# Antibody Fv variants against a Bacillales IDEAL domain-containing protein

Target, an IDEAL domain-containing protein from Bacillales: MEWPNFYSNTYGTNNQQVSGLLSEMLIDEQVRLYRKRTLYQEIDEALAEKDKERFLVLTNELREIMAYEAT

Starting Fv: VH: EVQLQQSGTVLARPGTSVKMSCKASGYIFTDYDMHWVKQRPGQGLEWIGSIDPGTGKTNYKQKFKGKAKLTAVTSASTAYMEVNSLTNEDSAVYYCTRTFLGIGLDYWGQGTLVTVSA VL: DIQMTQTTSSLSASLGDRVTIGCRASQDIDEYLNWYQQKPDGAVRLLIYYADLLESGVPSRFSGSGSGTHFSLTISNLEQEDIGTYFCHQTKSLPWTFGSGTKLEIK

The site is mostly helical. Heavy-chain CDR-H3 lies against target Tyr40, Ile43, Phe55, Thr59, Leu62 and Met66, while CDR-H1 reaches Lys36, Met66 and Glu69. The light chain meets target Leu47, Lys50, Lys52, Phe55 and Leu56. Numbering is sequential along each chain, and binder residues are identified by chain.

Structures and outcomes alike are computed, with a predicted interface score standing in for any assay. Each variant is built on and compared with the incumbent, the best design so far.

## 1. Heavy-chain Asp106Asn

Heavy-chain Asp106Asn scores below the starting design. Neither side chain at this CDR-H3 position holds a steady target contact. Elsewhere, heavy-chain Phe100 loses target Thr59 and light-chain Leu53 loses target Lys52, so removing the charge may act indirectly.

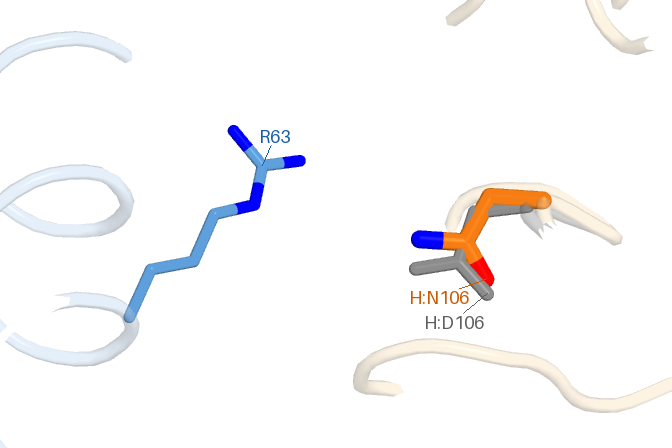
Heavy-chain Asp106Asn near target Arg63, with the old side chain gray, the new one orange and target residues blue. Each close-up shows one of several predicted models, with close polar atoms joined by dashes; the description keeps to bonds found in a majority of the models.

## 2. Heavy-chain Asp31Lys, Ile103Ser and Asp106Gln

With heavy-chain Asp31Lys, Ile103Ser and Asp106Gln, the modelled interface deteriorates sharply, and no reliable pose emerges. In the incumbent, Asp31 forms a salt bridge with target Lys36 and Ile103 rests on target Phe55. Charge repulsion and lost hydrophobic surface are both plausible causes.

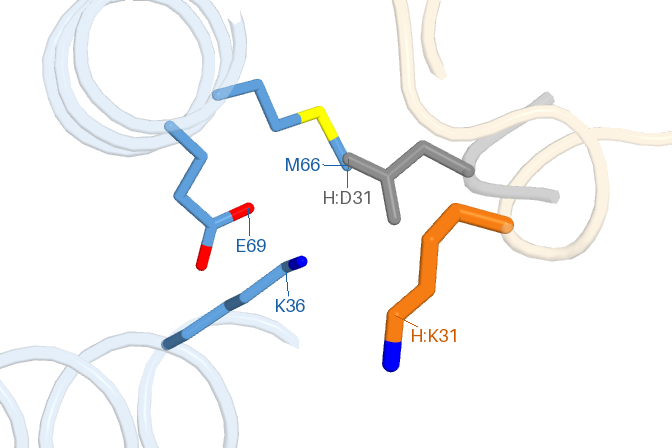
Heavy-chain Asp31Lys overlaid on the incumbent's pose, with target Lys36, Met66 and Glu69.

## 3. Light-chain Glu31Gly, Tyr32His and Tyr50Arg

Light-chain Glu31Gly, Tyr32His and Tyr50Arg together score far below the incumbent. The variant cannot be placed with confidence. It gives up the Glu31 salt bridge to target Lys52 and the Tyr50 ring that covers target Leu47, Lys52 and Phe55. Arginine may also be unwelcome beside a lysine.

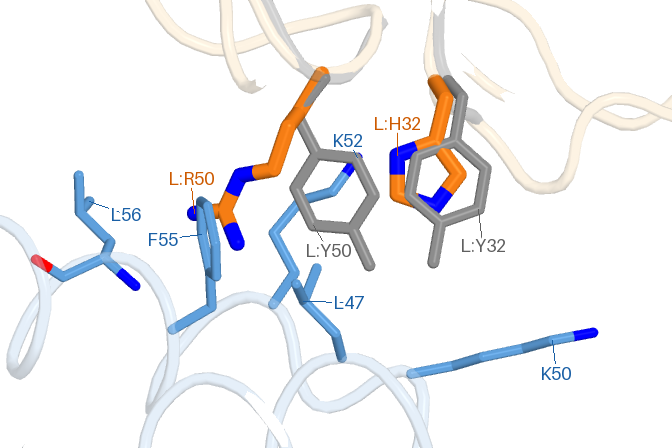
Light-chain Tyr50Arg and Tyr32His overlaid on the incumbent's pose, with target Leu47, Lys50, Lys52, Phe55 and Leu56.

## 4. Heavy-chain Ile28Asn; light-chain Tyr32Leu and Glu55Ser

Combining heavy-chain Ile28Asn with light-chain Tyr32Leu and Glu55Ser is predicted to be deleterious. Ile28 lies against target Glu69, whereas Tyr32 and Glu55 only graze target Leu47 and Arg63, respectively. None of the new residues keeps a steady contact, suggesting that small peripheral losses add up.

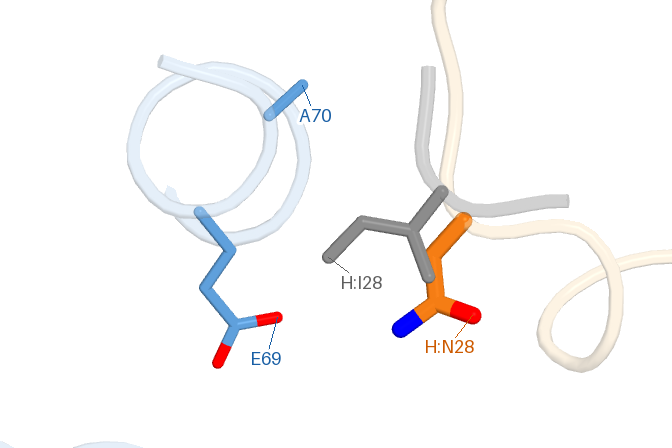
Heavy-chain Ile28Asn beside target Glu69 and Ala70.

## 5. Heavy-chain Phe100Gln; light-chain Ala51Pro and Leu53Gln

The variant with heavy-chain Phe100Gln and light-chain Ala51Pro and Leu53Gln is inferior by the score. Phe100 spans target Thr59, Leu62 and Met66, but glutamine retains only Leu62. Gln53 keeps target Leu56 and loses Lys52 and Phe55. Polar amides probably cover this largely nonpolar surface poorly, despite some new contacts elsewhere.

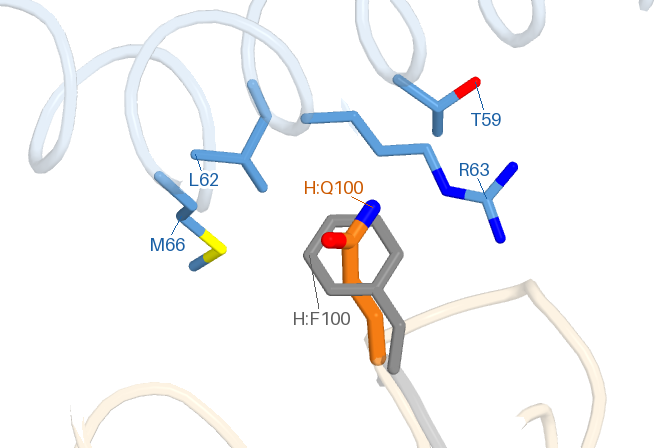
Heavy-chain Phe100Gln with target Thr59, Leu62, Arg63 and Met66.

## 6. Heavy-chain Thr55Asn and Leu101Ile; light-chain Ile29Val

Heavy-chain Thr55Asn and Leu101Ile with light-chain Ile29Val score above the incumbent and replace it. Only position 101 has steady target contacts, shifting from Tyr40, Ile43 and Leu62 to Ile43, Asp44 and Leu47. Heavy-chain Ile103 moves from target Phe55 to Thr59 and Arg63, and light-chain Tyr32 gains a hydrogen bond to the target Leu47 backbone. The β-branched isoleucine may reseat CDR-H3, though its effect is not isolated.

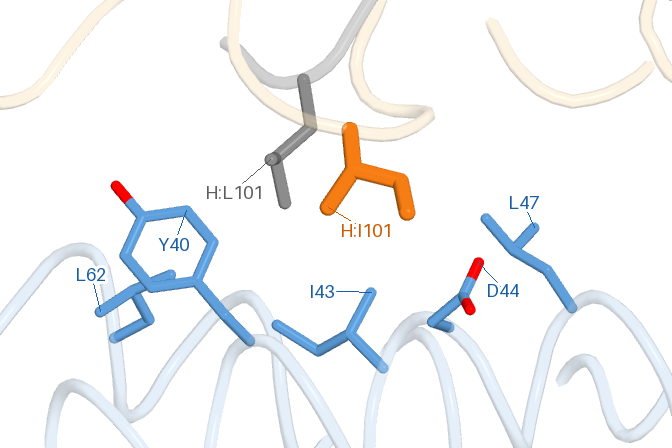
Heavy-chain Leu101Ile among target Tyr40, Ile43, Asp44, Leu47 and Leu62.

## 7. Heavy-chain Ile28Met; light-chain Tyr32Trp and Asp52Lys

Heavy-chain Ile28Met plus light-chain Tyr32Trp and Asp52Lys is predicted to be strongly deleterious, leaving the pose uncertain. Tryptophan lacks the Tyr32 hydroxyl and may crowd target Leu47. Asp52Lys puts a like charge where a salt bridge to target Lys52 stood. Either could contribute.

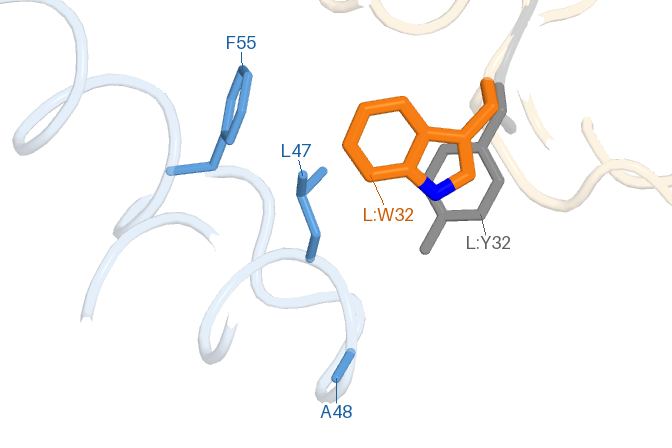
Light-chain Tyr32Trp overlaid on the incumbent's pose, with target Leu47, Ala48 and Phe55.

## 8. Heavy-chain Gly104Met

The modelled interface improves with heavy-chain Gly104Met, which is carried forward. Glycine has no steady contact, and methionine merely brushes target Arg63. Meanwhile, heavy-chain Ile101 trades target Ile43, Asp44 and Leu47 for the aromatic Tyr40 and Phe55. The benefit may therefore come from reshaping or restraining CDR-H3.

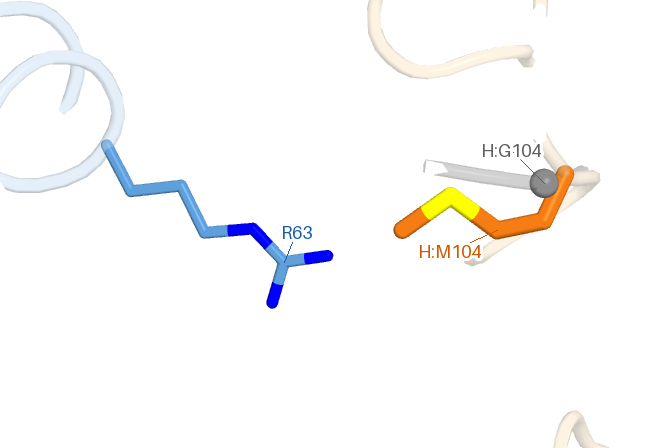
Heavy-chain Gly104Met near target Arg63.

## 9. Heavy-chain Phe100Gly; light-chain Tyr32Asp and Asp52Gly

Heavy-chain Phe100Gly with light-chain Tyr32Asp and Asp52Gly scores far lower and yields no dependable pose. The replacements remove the ring lying across target Thr59, Leu62, Arg63 and Met66, the ring on Leu47, and a salt bridge to Lys52. Their separate costs are unknown.

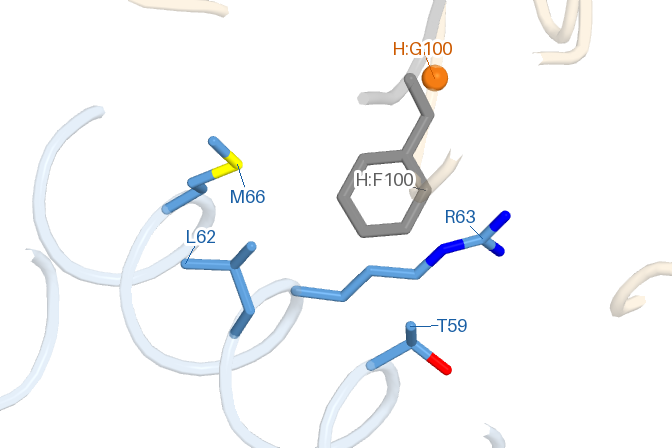
Heavy-chain Phe100Gly overlaid on the incumbent's pose, with target Thr59, Leu62, Arg63 and Met66.

## 10. Light-chain Asp52Glu

Light-chain Asp52Glu is predicted to be neutral, so the incumbent stays. Glutamate preserves both the packing and the salt bridge with target Lys52. That lysine loses its salt bridge to light-chain Glu31 and its backbone hydrogen bond with light-chain Tyr50, at no evident net cost. Either acid seems to suit position 52.

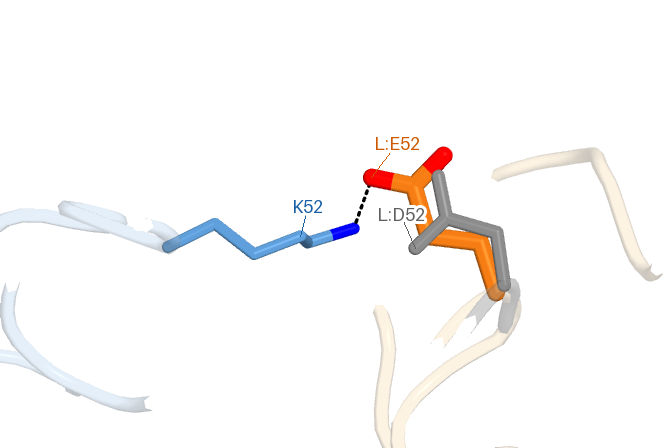
Light-chain Asp52Glu beside target Lys52.

## 11. Heavy-chain Tyr27Asn; light-chain Tyr32Phe and Leu53Asp

With heavy-chain Tyr27Asn and light-chain Tyr32Phe and Leu53Asp, the variant is markedly inferior by the score. Position 27 still just reaches target Ala70, and Phe32 keeps Leu47. Asp53 forms a salt bridge with target Lys52 but leaves Phe55, while light-chain Glu31 loses its own bridge. The new acid may simply displace an existing partner at the expense of nonpolar packing.

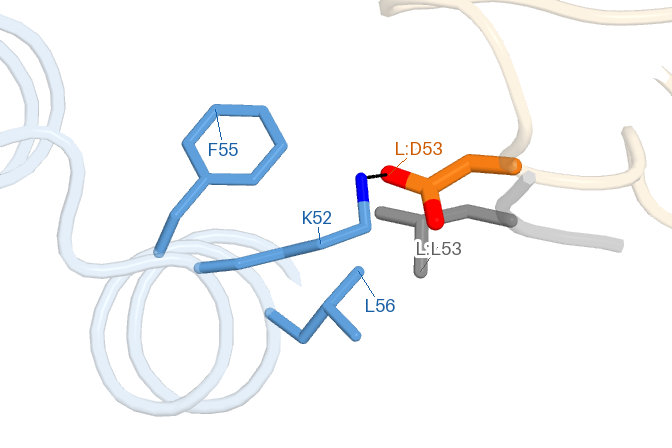
Light-chain Leu53Asp with target Lys52, Phe55 and Leu56.

## 12. Heavy-chain Thr99Asp; light-chain Glu31Asp and Tyr49Asn

Heavy-chain Thr99Asp with light-chain Glu31Asp and Tyr49Asn is predicted to be beneficial, and this variant becomes the incumbent. The shorter light-chain Asp31 keeps the salt bridge to target Lys52 and now also nestles against it. Position 99 has no steady contact, framework position 49 remains marginal, and heavy-chain Ile101 loses target Tyr40. A closer fit around Lys52 could explain the gain, but no replacement is tested alone.

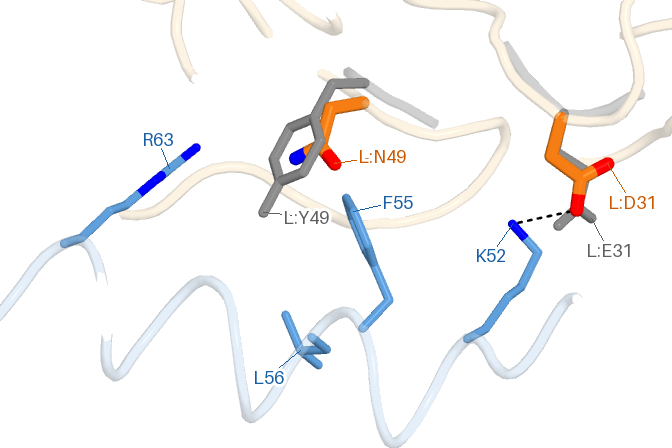
Light-chain Glu31Asp and Tyr49Asn with target Lys52, Phe55, Leu56 and Arg63.

## 13. Heavy-chain Asp31Met and Phe100Glu; light-chain Ala51Glu

The modelled interface deteriorates severely with heavy-chain Asp31Met and Phe100Glu and light-chain Ala51Glu. No trustworthy pose remains. Methionine cannot form the salt bridge to target Lys36, and glutamate is probably a poor substitute for a ring against target Leu62 and Met66.

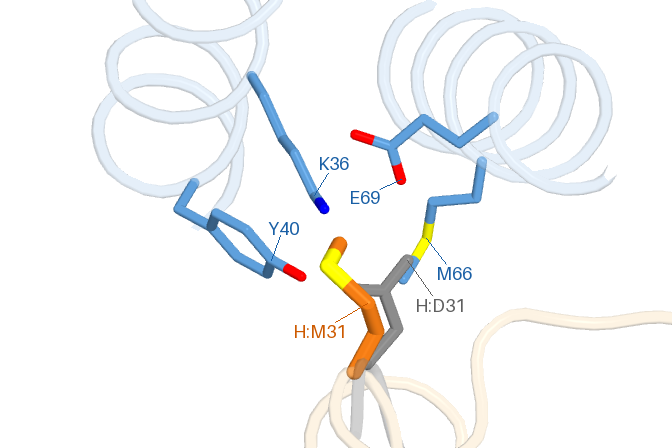
Heavy-chain Asp31Met overlaid on the incumbent's pose, with target Lys36, Tyr40, Met66 and Glu69.

## 14. Heavy-chain Ile28Val; light-chain Asp31His and Tyr50Phe

Heavy-chain Ile28Val with light-chain Asp31His and Tyr50Phe scores far below the incumbent. Val28 keeps target Glu69 but loses Ala70. His31 exchanges the salt bridge to target Lys52 for a hydrogen bond, and Phe50 retains its packing but loses the hydrogen bond involving Lys52. Weaker polar pairing around this lysine may contribute to the drop.

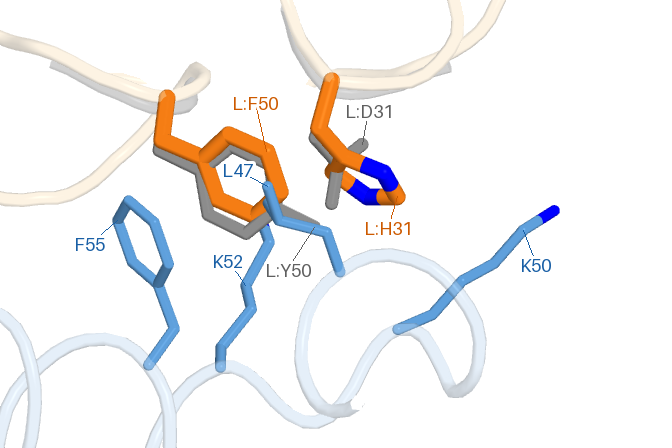
Light-chain Tyr50Phe and Asp31His with target Leu47, Lys50, Lys52 and Phe55.

## 15. Heavy-chain Tyr32Asn, Ile101Gly and Ile103Thr

Heavy-chain Tyr32Asn, Ile101Gly and Ile103Thr are together predicted to be strongly deleterious. Asn32 scarcely reaches target Met66, and positions 101 and 103 both let go of target Phe55. Heavy-chain Met104 moves onto Phe55 and heavy-chain Asp106 pairs with target Arg63, apparently without making up for the lost hydrophobic contact.

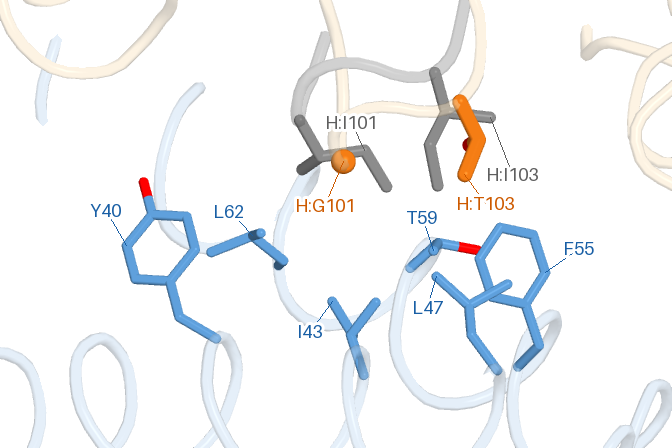
Heavy-chain Ile103Thr and Ile101Gly with target Tyr40, Ile43, Leu47, Phe55, Thr59 and Leu62.

## 16. Heavy-chain Tyr32Asp

Heavy-chain Tyr32Asp is inferior by the score. Tyrosine lies against target Met66, which aspartate only skims, and heavy-chain Ile28 loses target Ala70. The salt bridge from heavy-chain Asp106 to target Arg63 appears again. This single replacement suggests that Met66 is better served by a large ring than by a short polar group.

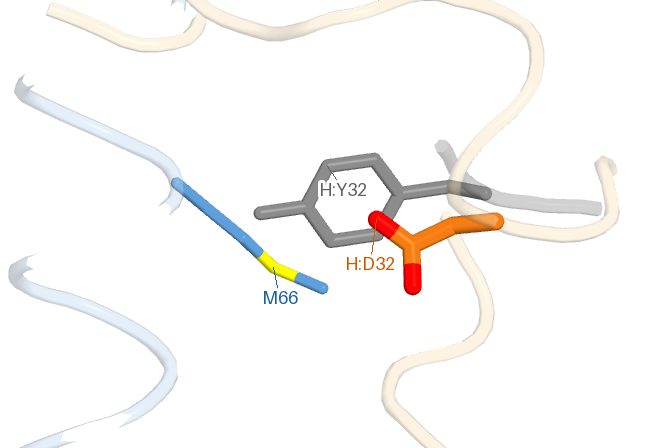
Heavy-chain Tyr32Asp beside target Met66.

## 17. Heavy-chain Asp31Ser and Phe100Asn; light-chain Asp31His

Heavy-chain Asp31Ser and Phe100Asn with light-chain Asp31His score far lower, and the pose is unresolved. The variant removes acidic partners of target Lys36 and Lys52 along with the ring over Leu62 and Met66, probably weakening several parts of the site at once.

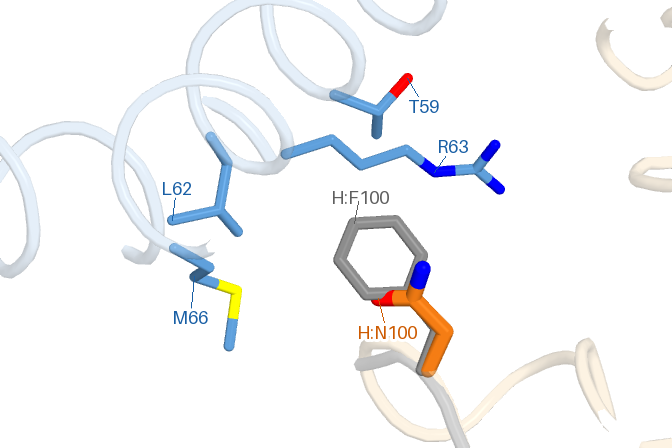
Heavy-chain Phe100Asn overlaid on the incumbent's pose, with target Thr59, Leu62, Arg63 and Met66.

## Final design

Variant 12 is the best overall, scoring far above the start with a confidently predicted interface. It carries heavy-chain Thr55Asn, Thr99Asp, Leu101Ile and Gly104Met, and light-chain Ile29Val, Glu31Asp and Tyr49Asn.

Final Fv: VH: EVQLQQSGTVLARPGTSVKMSCKASGYIFTDYDMHWVKQRPGQGLEWIGSIDPGNGKTNYKQKFKGKAKLTAVTSASTAYMEVNSLTNEDSAVYYCTRDFIGIMLDYWGQGTLVTVSA VL: DIQMTQTTSSLSASLGDRVTIGCRASQDVDDYLNWYQQKPDGAVRLLINYADLLESGVPSRFSGSGSGTHFSLTISNLEQEDIGTYFCHQTKSLPWTFGSGTKLEIK

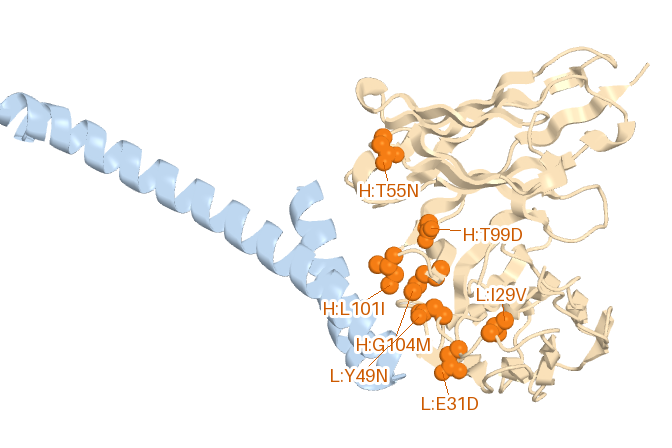
The final complex, with the target pale blue, the binder pale orange and side chains that differ from the start as orange spheres.

## What the predictions favor

The predictions favor hydrophobic cover for the target's helices: heavy-chain Phe100 over Leu62 and Met66, heavy-chain Tyr32 on Met66, and heavy-chain Ile101 and Ile103 with light-chain Tyr32, Tyr50 and Leu53 around Leu47, Phe55 and Leu56. Heavy-chain Ile28 covers the edge at Glu69 and Ala70, and methionine is preferred to glycine at heavy-chain 104.

Acids meet the surrounding positive charges. Heavy-chain Asp31 pairs with target Lys36, light-chain Asp30 with Lys50, light-chain Glu55 with Arg63, and light-chain Asp31 and either acid at light-chain 52 with Lys52.

The predictions disfavor small or polar residues at the packing positions, neutralizing or reversing the acids that face Lys36 and Lys52, and replacing heavy-chain Asp106 with asparagine. Most of this evidence comes from combined replacements, so it supports the overall pattern more firmly than any single position.